# Mutations in a nanobody against a bacteriocin immunity protein

The target was a bacteriocin immunity protein from *Companilactobacillus*.

Target sequence: MKLNDNSEAKKVLSELYTDMNNAENVDTDGYCKELILSTYNLLDENYSLTHLFGKLKEDKKVLKALDGMGSGEDYMQKIDWMSHNPGFTVE

Starting nanobody sequence: QVQLVESGGGLVQPRGSLRLSCAASGFISSIILISWYRQAPGKEREMVSTIWFDIDSTNYSDSVKGRFTISRDNAKNTVYLHMNSLKPEDTAVYYCNAYTKYGSPWGQGTQVTVSS

The structures and the binding outcomes were all computational predictions, and none was measured experimentally.

## p.Trp52Met, p.Asp54Phe and p.Tyr99Leu

In the starting nanobody, the first parent sequence, CDR2 Trp52 lay against target Ser14, Tyr17, Leu37 and Tyr40. Binder Asp54 formed a salt bridge with target Lys10 and a hydrogen bond with target Tyr40, while CDR3 Tyr99 touched target Leu37. The variant was expected to be a much weaker binder. It had no reliable pose, perhaps because a broad ring and a charge pair were lost together.

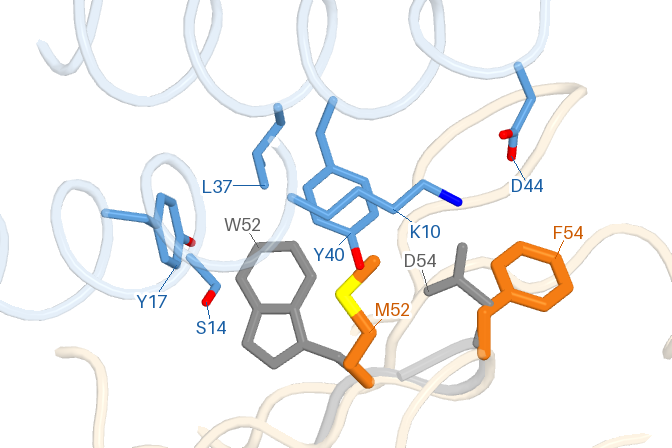
p.Trp52Met and p.Asp54Phe overlaid on the parent pose near target Lys10 and Tyr40, with old side chains gray, new ones orange and target residues blue. In every panel, a dashed line is a polar contact in that particular model; the text follows the consensus of the predictions, so the two can differ.

## p.Thr50Trp, p.Trp52Met and p.Asp54Trp

CDR2 Thr50, which grazed target Tyr17, was replaced alongside binder Trp52 and Asp54. Much weaker binding was predicted. No convincing complex emerged, suggesting that nearby tryptophans could not substitute for the original contacts.

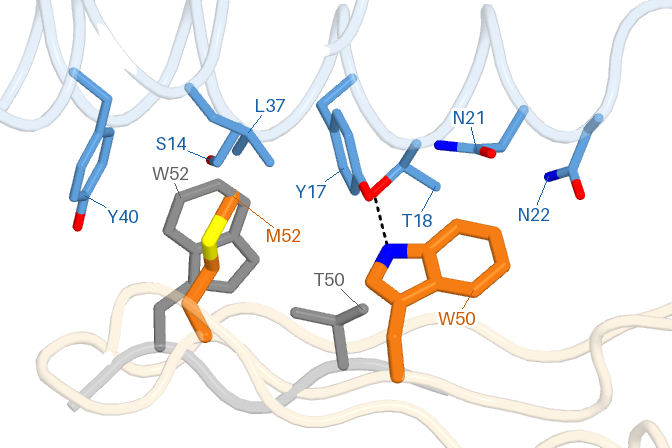
p.Trp52Met and p.Thr50Trp near target Tyr17, Thr18 and Tyr40.

## p.Ile55Val, p.Asn59Trp and p.Tyr99Lys

In CDR2, Ile55 touched target Lys10 and Tyr40, and Asn59 hydrogen-bonded to target Thr18; binder Tyr99 met target Leu37. This variant was expected to bind about as well as the parent sequence, which was retained. Binder Lys99 gained a salt bridge to target Glu34, and Trp59 rested on target Thr18 and Asn22. Losses may have offset this: binder Val55 no longer reached target Tyr40, and the hydrogen bonds of binder Asp54 and Asp62 disappeared.

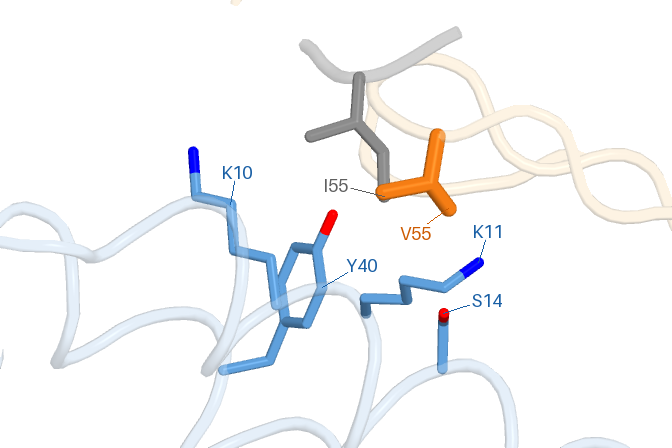
p.Ile55Val near target Lys10 and Tyr40.

## p.Trp52Ile, p.Ile55Lys and p.Tyr99Met

The original hydrophobic side chains together covered target Lys10, Tyr17, Leu37 and Tyr40. A much weaker binder was expected. Its placement was uncertain, but lost aromatic surface and repulsion between binder Lys55 and target Lys10 were plausible causes.

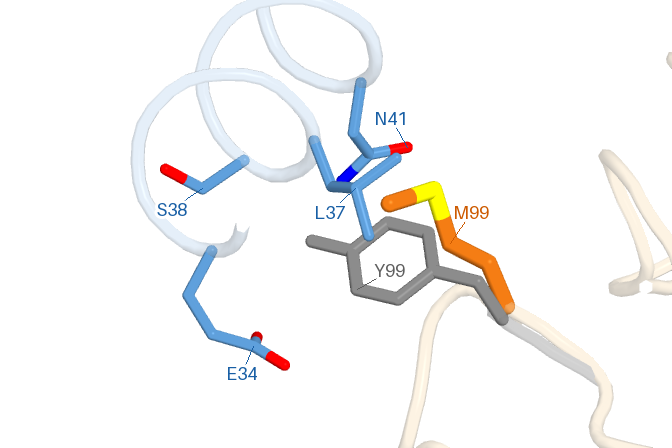
p.Tyr99Met overlaid on the parent pose near target Glu34 and Leu37.

## p.Trp52Thr, p.Asp56Gly and p.Ser57Thr

Within CDR2, Trp52 spanned target Tyr17 and Tyr40, Asp56 had no stable contact, and Ser57 brushed target Ser14. The variant was expected to be a weaker binder. It lacked a dependable pose, possibly because nothing compensated for the missing indole ring.

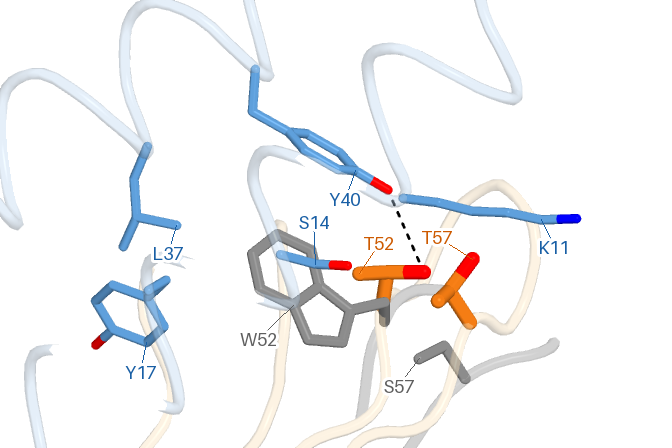
p.Trp52Thr and p.Ser57Thr near target Ser14, Tyr17 and Tyr40.

## p.Trp52Met, p.Asp54Tyr and p.Ile55Thr

All three original residues touched target Tyr40, and the latter two also met target Lys10. Predicted binding weakened. The pose was unresolved, though losing the acidic partner of target Lys10 may have contributed.

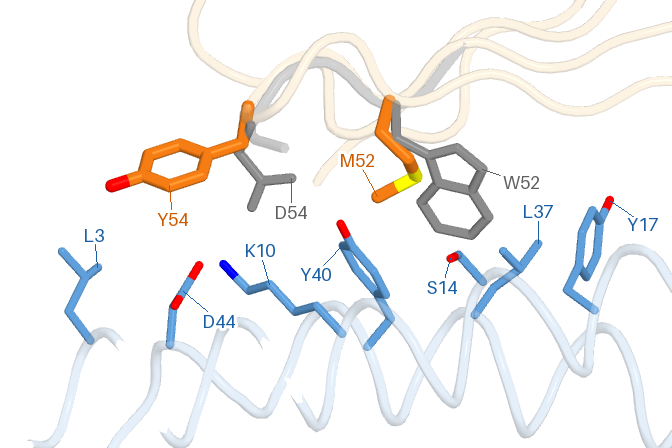
p.Asp54Tyr and p.Trp52Met overlaid on the parent pose near target Lys10 and Tyr40.

## p.Ile32Met, p.Trp52Asp and p.Asp54Glu

CDR1 Ile32 rested on target Tyr40 and Asn41, sharing that tyrosine with binder Trp52 and Asp54. This combination was expected to bind much more weakly. It could not be placed reliably; a carboxylate probably suited the largely hydrophobic tryptophan site poorly.

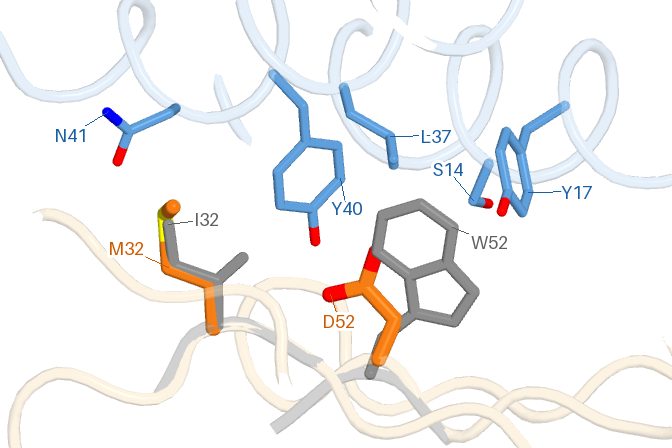
p.Trp52Asp and p.Ile32Met overlaid on the parent pose near target Leu37, Tyr40 and Asn41.

## p.Trp52Thr, p.Ser57Leu and p.Thr58Gln

Binder Trp52 covered the patch around target Tyr17 and Tyr40, Ser57 skimmed target Ser14, and neighboring Thr58 made no lasting contact. The variant was expected to be a stronger binder and became the parent sequence.

Binder Thr52 hydrogen-bonded to target Tyr40, Leu57 packed against target Lys10 and Lys11, and Gln58 had no steady partner. Binder Leu33 now met target Tyr17 and Leu37, although hydrogen bonds from binder Asn59 to target Thr18 and from binder Asp62 to target Asn22 were lost. Since p.Trp52Thr had earlier accompanied weaker predicted binding, its context apparently mattered, perhaps through leucine lying along the lysines' hydrocarbon stems.

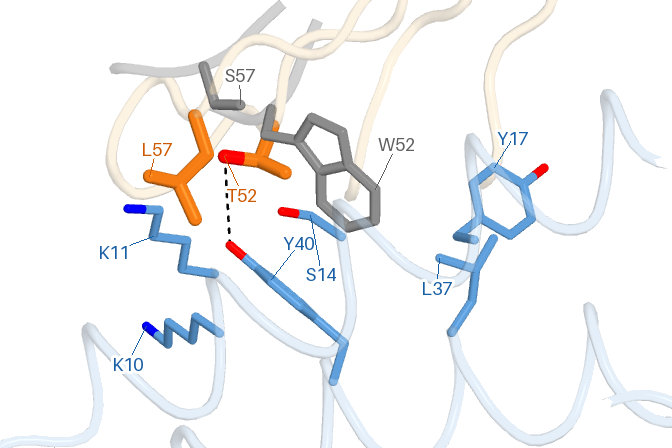
p.Trp52Thr and p.Ser57Leu near target Lys10, Lys11 and Tyr40.

## p.Leu57Glu, p.Asn59Arg and p.Tyr99Ser

Binder Leu57 touched both target lysines, while binder Asn59 and Tyr99 now hydrogen-bonded to target Ser14 and Glu34, respectively. The prediction was for a much weaker binder. No trustworthy pose resulted, so any attraction between glutamate and the lysines seemed insufficient to repay the lost contacts.

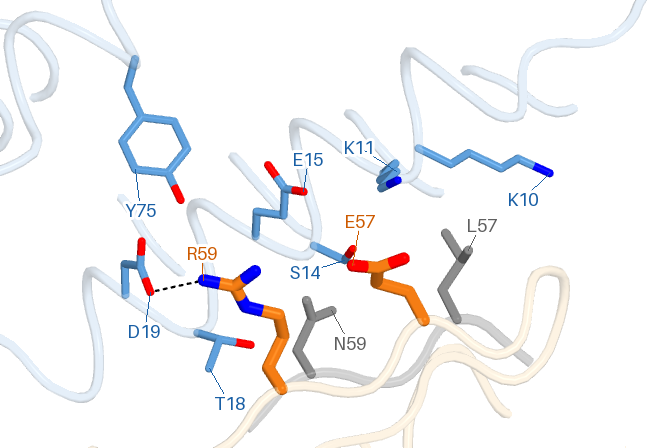
p.Asn59Arg and p.Leu57Glu near target Lys11, Ser14 and Glu15.

## p.Ile28Thr, p.Leu57Tyr and p.Ser104Asn

CDR1 Ile28 and CDR3 Ser104 lacked persistent contacts, whereas binder Leu57 lay on target Lys10 and Lys11. Binding was expected to be much weaker. With the pose uncertain, a poorly fitting ring at position 57 was only a likely explanation.

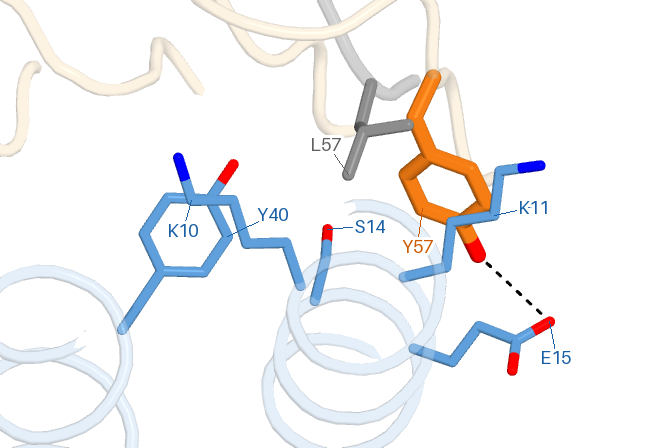
p.Leu57Tyr near target Lys10 and Lys11.

## p.Ser35Val, p.Ile55Leu and p.Asn59Asp

In the binder, CDR1 Ser35 grazed target Tyr17, Ile55 touched target Ser7 and Lys10, and Asn59 met target Ser14, Glu15 and Thr18. The variant was expected to be a far weaker binder. Its geometry remained unclear, but the new aspartate may have repelled target Glu15.

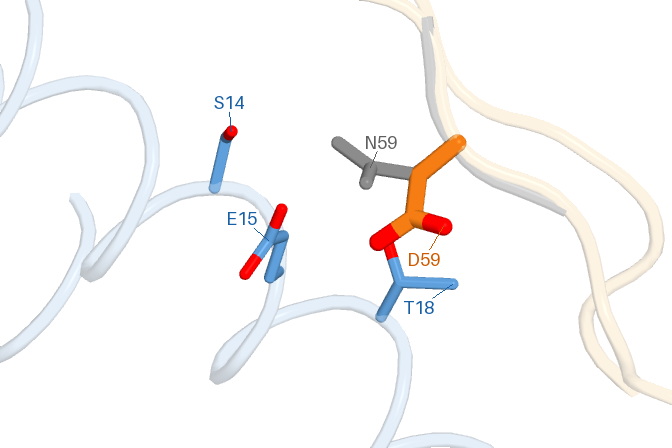
p.Asn59Asp overlaid on the parent pose near target Ser14, Glu15 and Thr18.

## p.Leu33Phe, p.Asp54Asn and p.Ile55Leu

CDR1 Leu33 contacted target Tyr17 and Leu37, and binder Asp54 and Ile55 engaged target Lys10. Predicted binding fell sharply, leaving no credible pose. Neutralizing binder Asp54 should have eased repulsion from nearby target Asp44, but losing the salt bridge or crowding position 33 may have cost more.

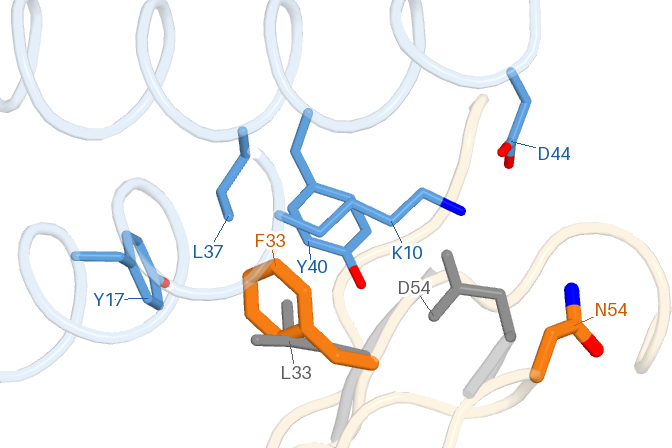
p.Leu33Phe and p.Asp54Asn overlaid on the parent pose near target Lys10, Tyr17 and Asp44.

## p.Thr50Gln, p.Leu57Gln and p.Tyr99Asn

Binder Thr50 contacted target Tyr17 and Thr18, Leu57 the target lysines, and Tyr99 target Glu34 and Leu37. A much weaker binder was expected. The new amide side chains kept only target Thr18, Lys11 and Leu37, respectively. Binder Leu33 also lost its packing and binder Thr52 its hydrogen bond, suggesting that the whole interface had loosened.

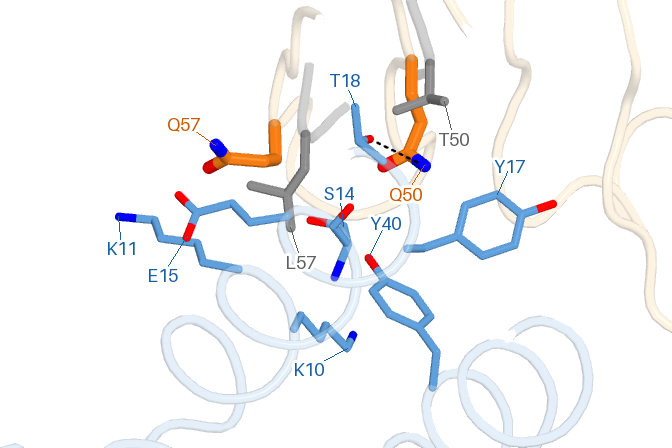
p.Leu57Gln and p.Thr50Gln near target Lys11, Tyr17 and Thr18.

## p.Leu33Phe, p.Thr52Val and p.Asp54Glu

Binder Leu33 sat against target Tyr17 and Leu37, while binder Thr52 and Asp54 hydrogen-bonded to target Tyr40. The variant was expected to bind far more weakly. No secure pose was found; valine's lack of a hydroxyl, or the larger residues at 33 and 54, could have been responsible.

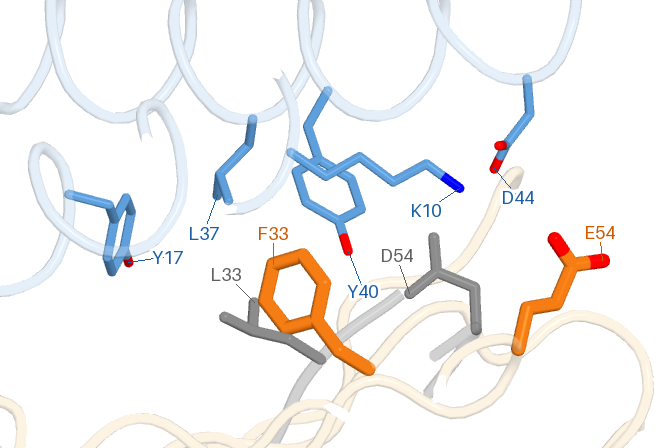
p.Asp54Glu and p.Leu33Phe near target Lys10, Tyr17 and Tyr40.

## p.Ile32Leu, p.Leu57Phe and p.Asn59Tyr

Binder Ile32 touched target Tyr40 and Asn41, Leu57 the target lysines, and Asn59 target Ser14, Glu15 and Thr18. This variant was expected to be a weaker binder. Its Leu32 preserved the contacts, but Phe57 shifted to target Ser14 and Glu15, and Tyr59 hydrogen-bonded to target Asn22. The rings may have displaced CDR2, since binder Thr50 lost its contacts.

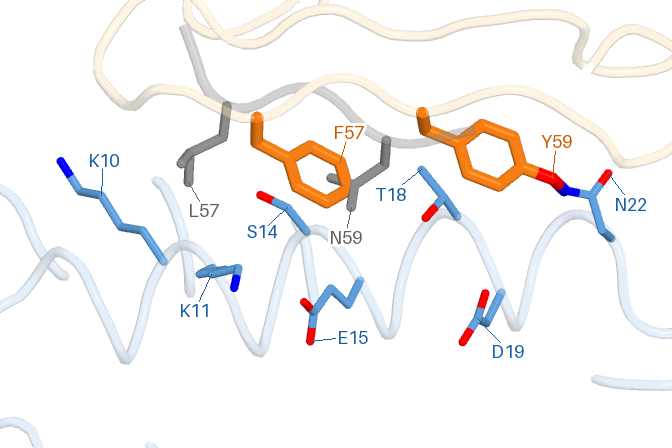
p.Leu57Phe and p.Asn59Tyr near target Ser14, Glu15 and Asn22.

## p.Ile32Thr, p.Phe53Met and p.Asp56Gly

Binder Ile32 lay against target Tyr40 and Asn41, while CDR2 Phe53 and Asp56 had no stable target partners. The variant was expected to be a much stronger binder and became the parent sequence.

Binder Thr32 kept the packing and added a hydrogen bond to target Asn41, although binder Leu33 lost target Leu37. Threonine plausibly suited this site by offering both a methyl group and a hydroxyl. Binder Met53 and Gly56 made no steady contacts but could have altered loop shape, so no single mutation could be credited.

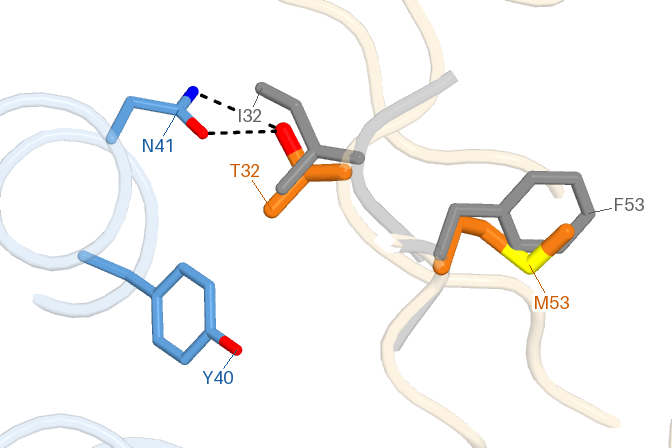
p.Ile32Thr and p.Phe53Met with target Tyr40 and Asn41.

## p.Leu33Trp, p.Asp54Leu and p.Leu57Gln

Binder Leu33 touched target Tyr17, and binder Asp54 and Leu57 converged on target Lys10. Much weaker binding was predicted. The complex was poorly defined, possibly reflecting the lost salt bridge and excess bulk at position 33.

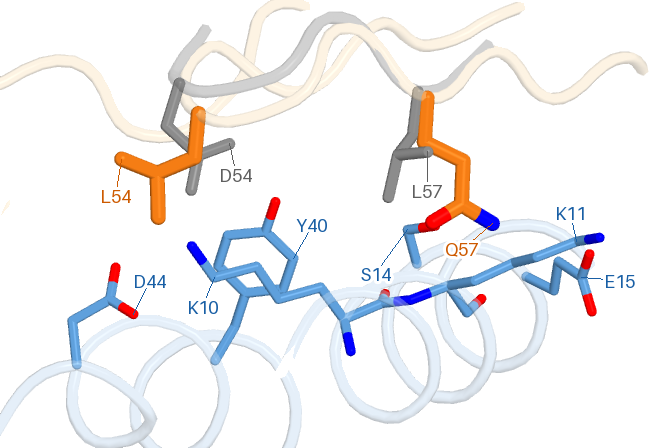
p.Asp54Leu and p.Leu57Gln overlaid on the parent pose near target Lys10, Lys11 and Tyr40.

## p.Leu33Asp, p.Ile55Phe and p.Leu57Phe

The original aliphatic residues covered target Tyr17, Lys10 and Lys11. Their replacement was expected to give a far weaker binder. No clear pose emerged; burying a charge and crowding CDR2 with rings were both possible penalties.

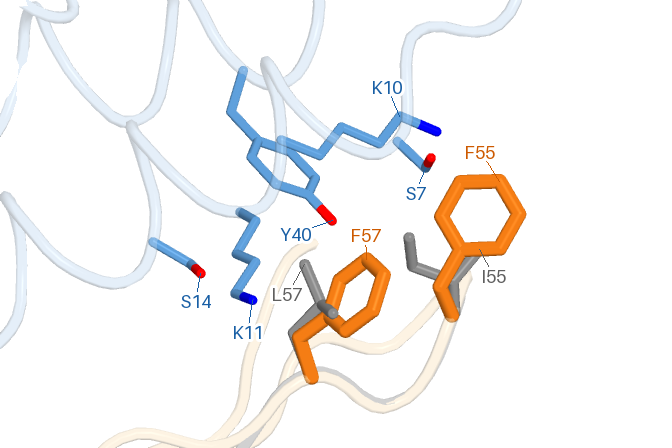
p.Leu57Phe and p.Ile55Phe overlaid on the parent pose near target Lys10 and Lys11.

## p.Ser35Ala, p.Thr50Phe and p.Tyr99Asn

Binder Ser35 scarcely reached target Tyr17, while binder Thr50 and Tyr99 hydrogen-bonded to target Thr18 and Glu34, respectively. The variant was expected to be a much weaker binder. It had no reliable placement, perhaps because both bonding hydroxyls were gone.

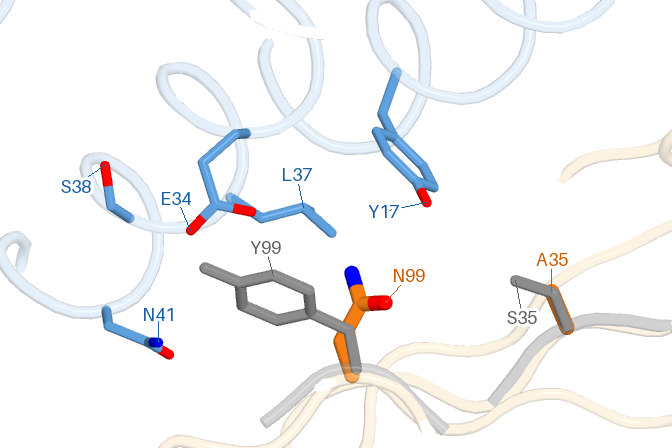
p.Tyr99Asn and p.Ser35Ala near target Tyr17, Glu34 and Leu37.

## The final sequence and the target's preferences

The best design carried p.Ile32Thr, p.Trp52Thr, p.Phe53Met, p.Asp56Gly, p.Ser57Leu and p.Thr58Gln, and was expected to be a much stronger binder than the starting nanobody.

Final sequence: QVQLVESGGGLVQPRGSLRLSCAASGFISSITLISWYRQAPGKEREMVSTITMDIGLQNYSDSVKGRFTISRDNAKNTVYLHMNSLKPEDTAVYYCNAYTKYGSPWGQGTQVTVSS

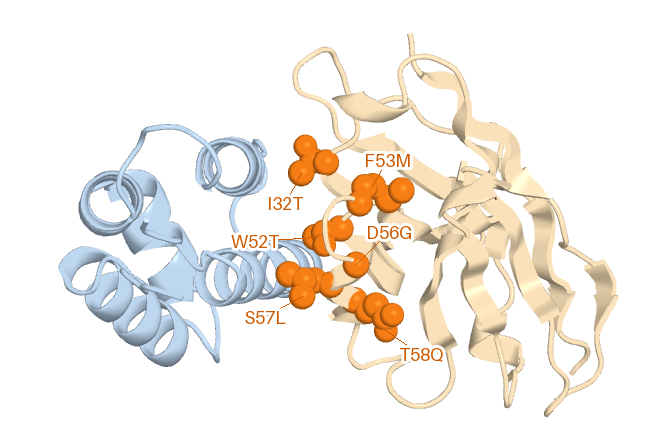
The final complex, with the target pale blue, the binder pale orange and mutated side chains as orange spheres.

The predictions favored small hydrogen-bonding residues around target Tyr40 and Asn41: binder Thr32, Thr52 and Asp54, the last also pairing with target Lys10. They favored aliphatic packing from binder Leu33 on target Tyr17, and from binder Ile55 and Leu57 on the target lysines. Binder Tyr37, Thr50, Asn59 and Tyr99 supplied hydrogen bonds to target Asn21, Thr18, Ser14 and Glu34, respectively, and packing by framework Met47 completed the confidently modeled interface.

The predictions disfavored variants that replaced binder Asp54, put aromatic rings at 33, 50 or 57, or exchanged Leu57 for a polar residue. Because mutations always came in groups, these preferences remained inferences about combinations.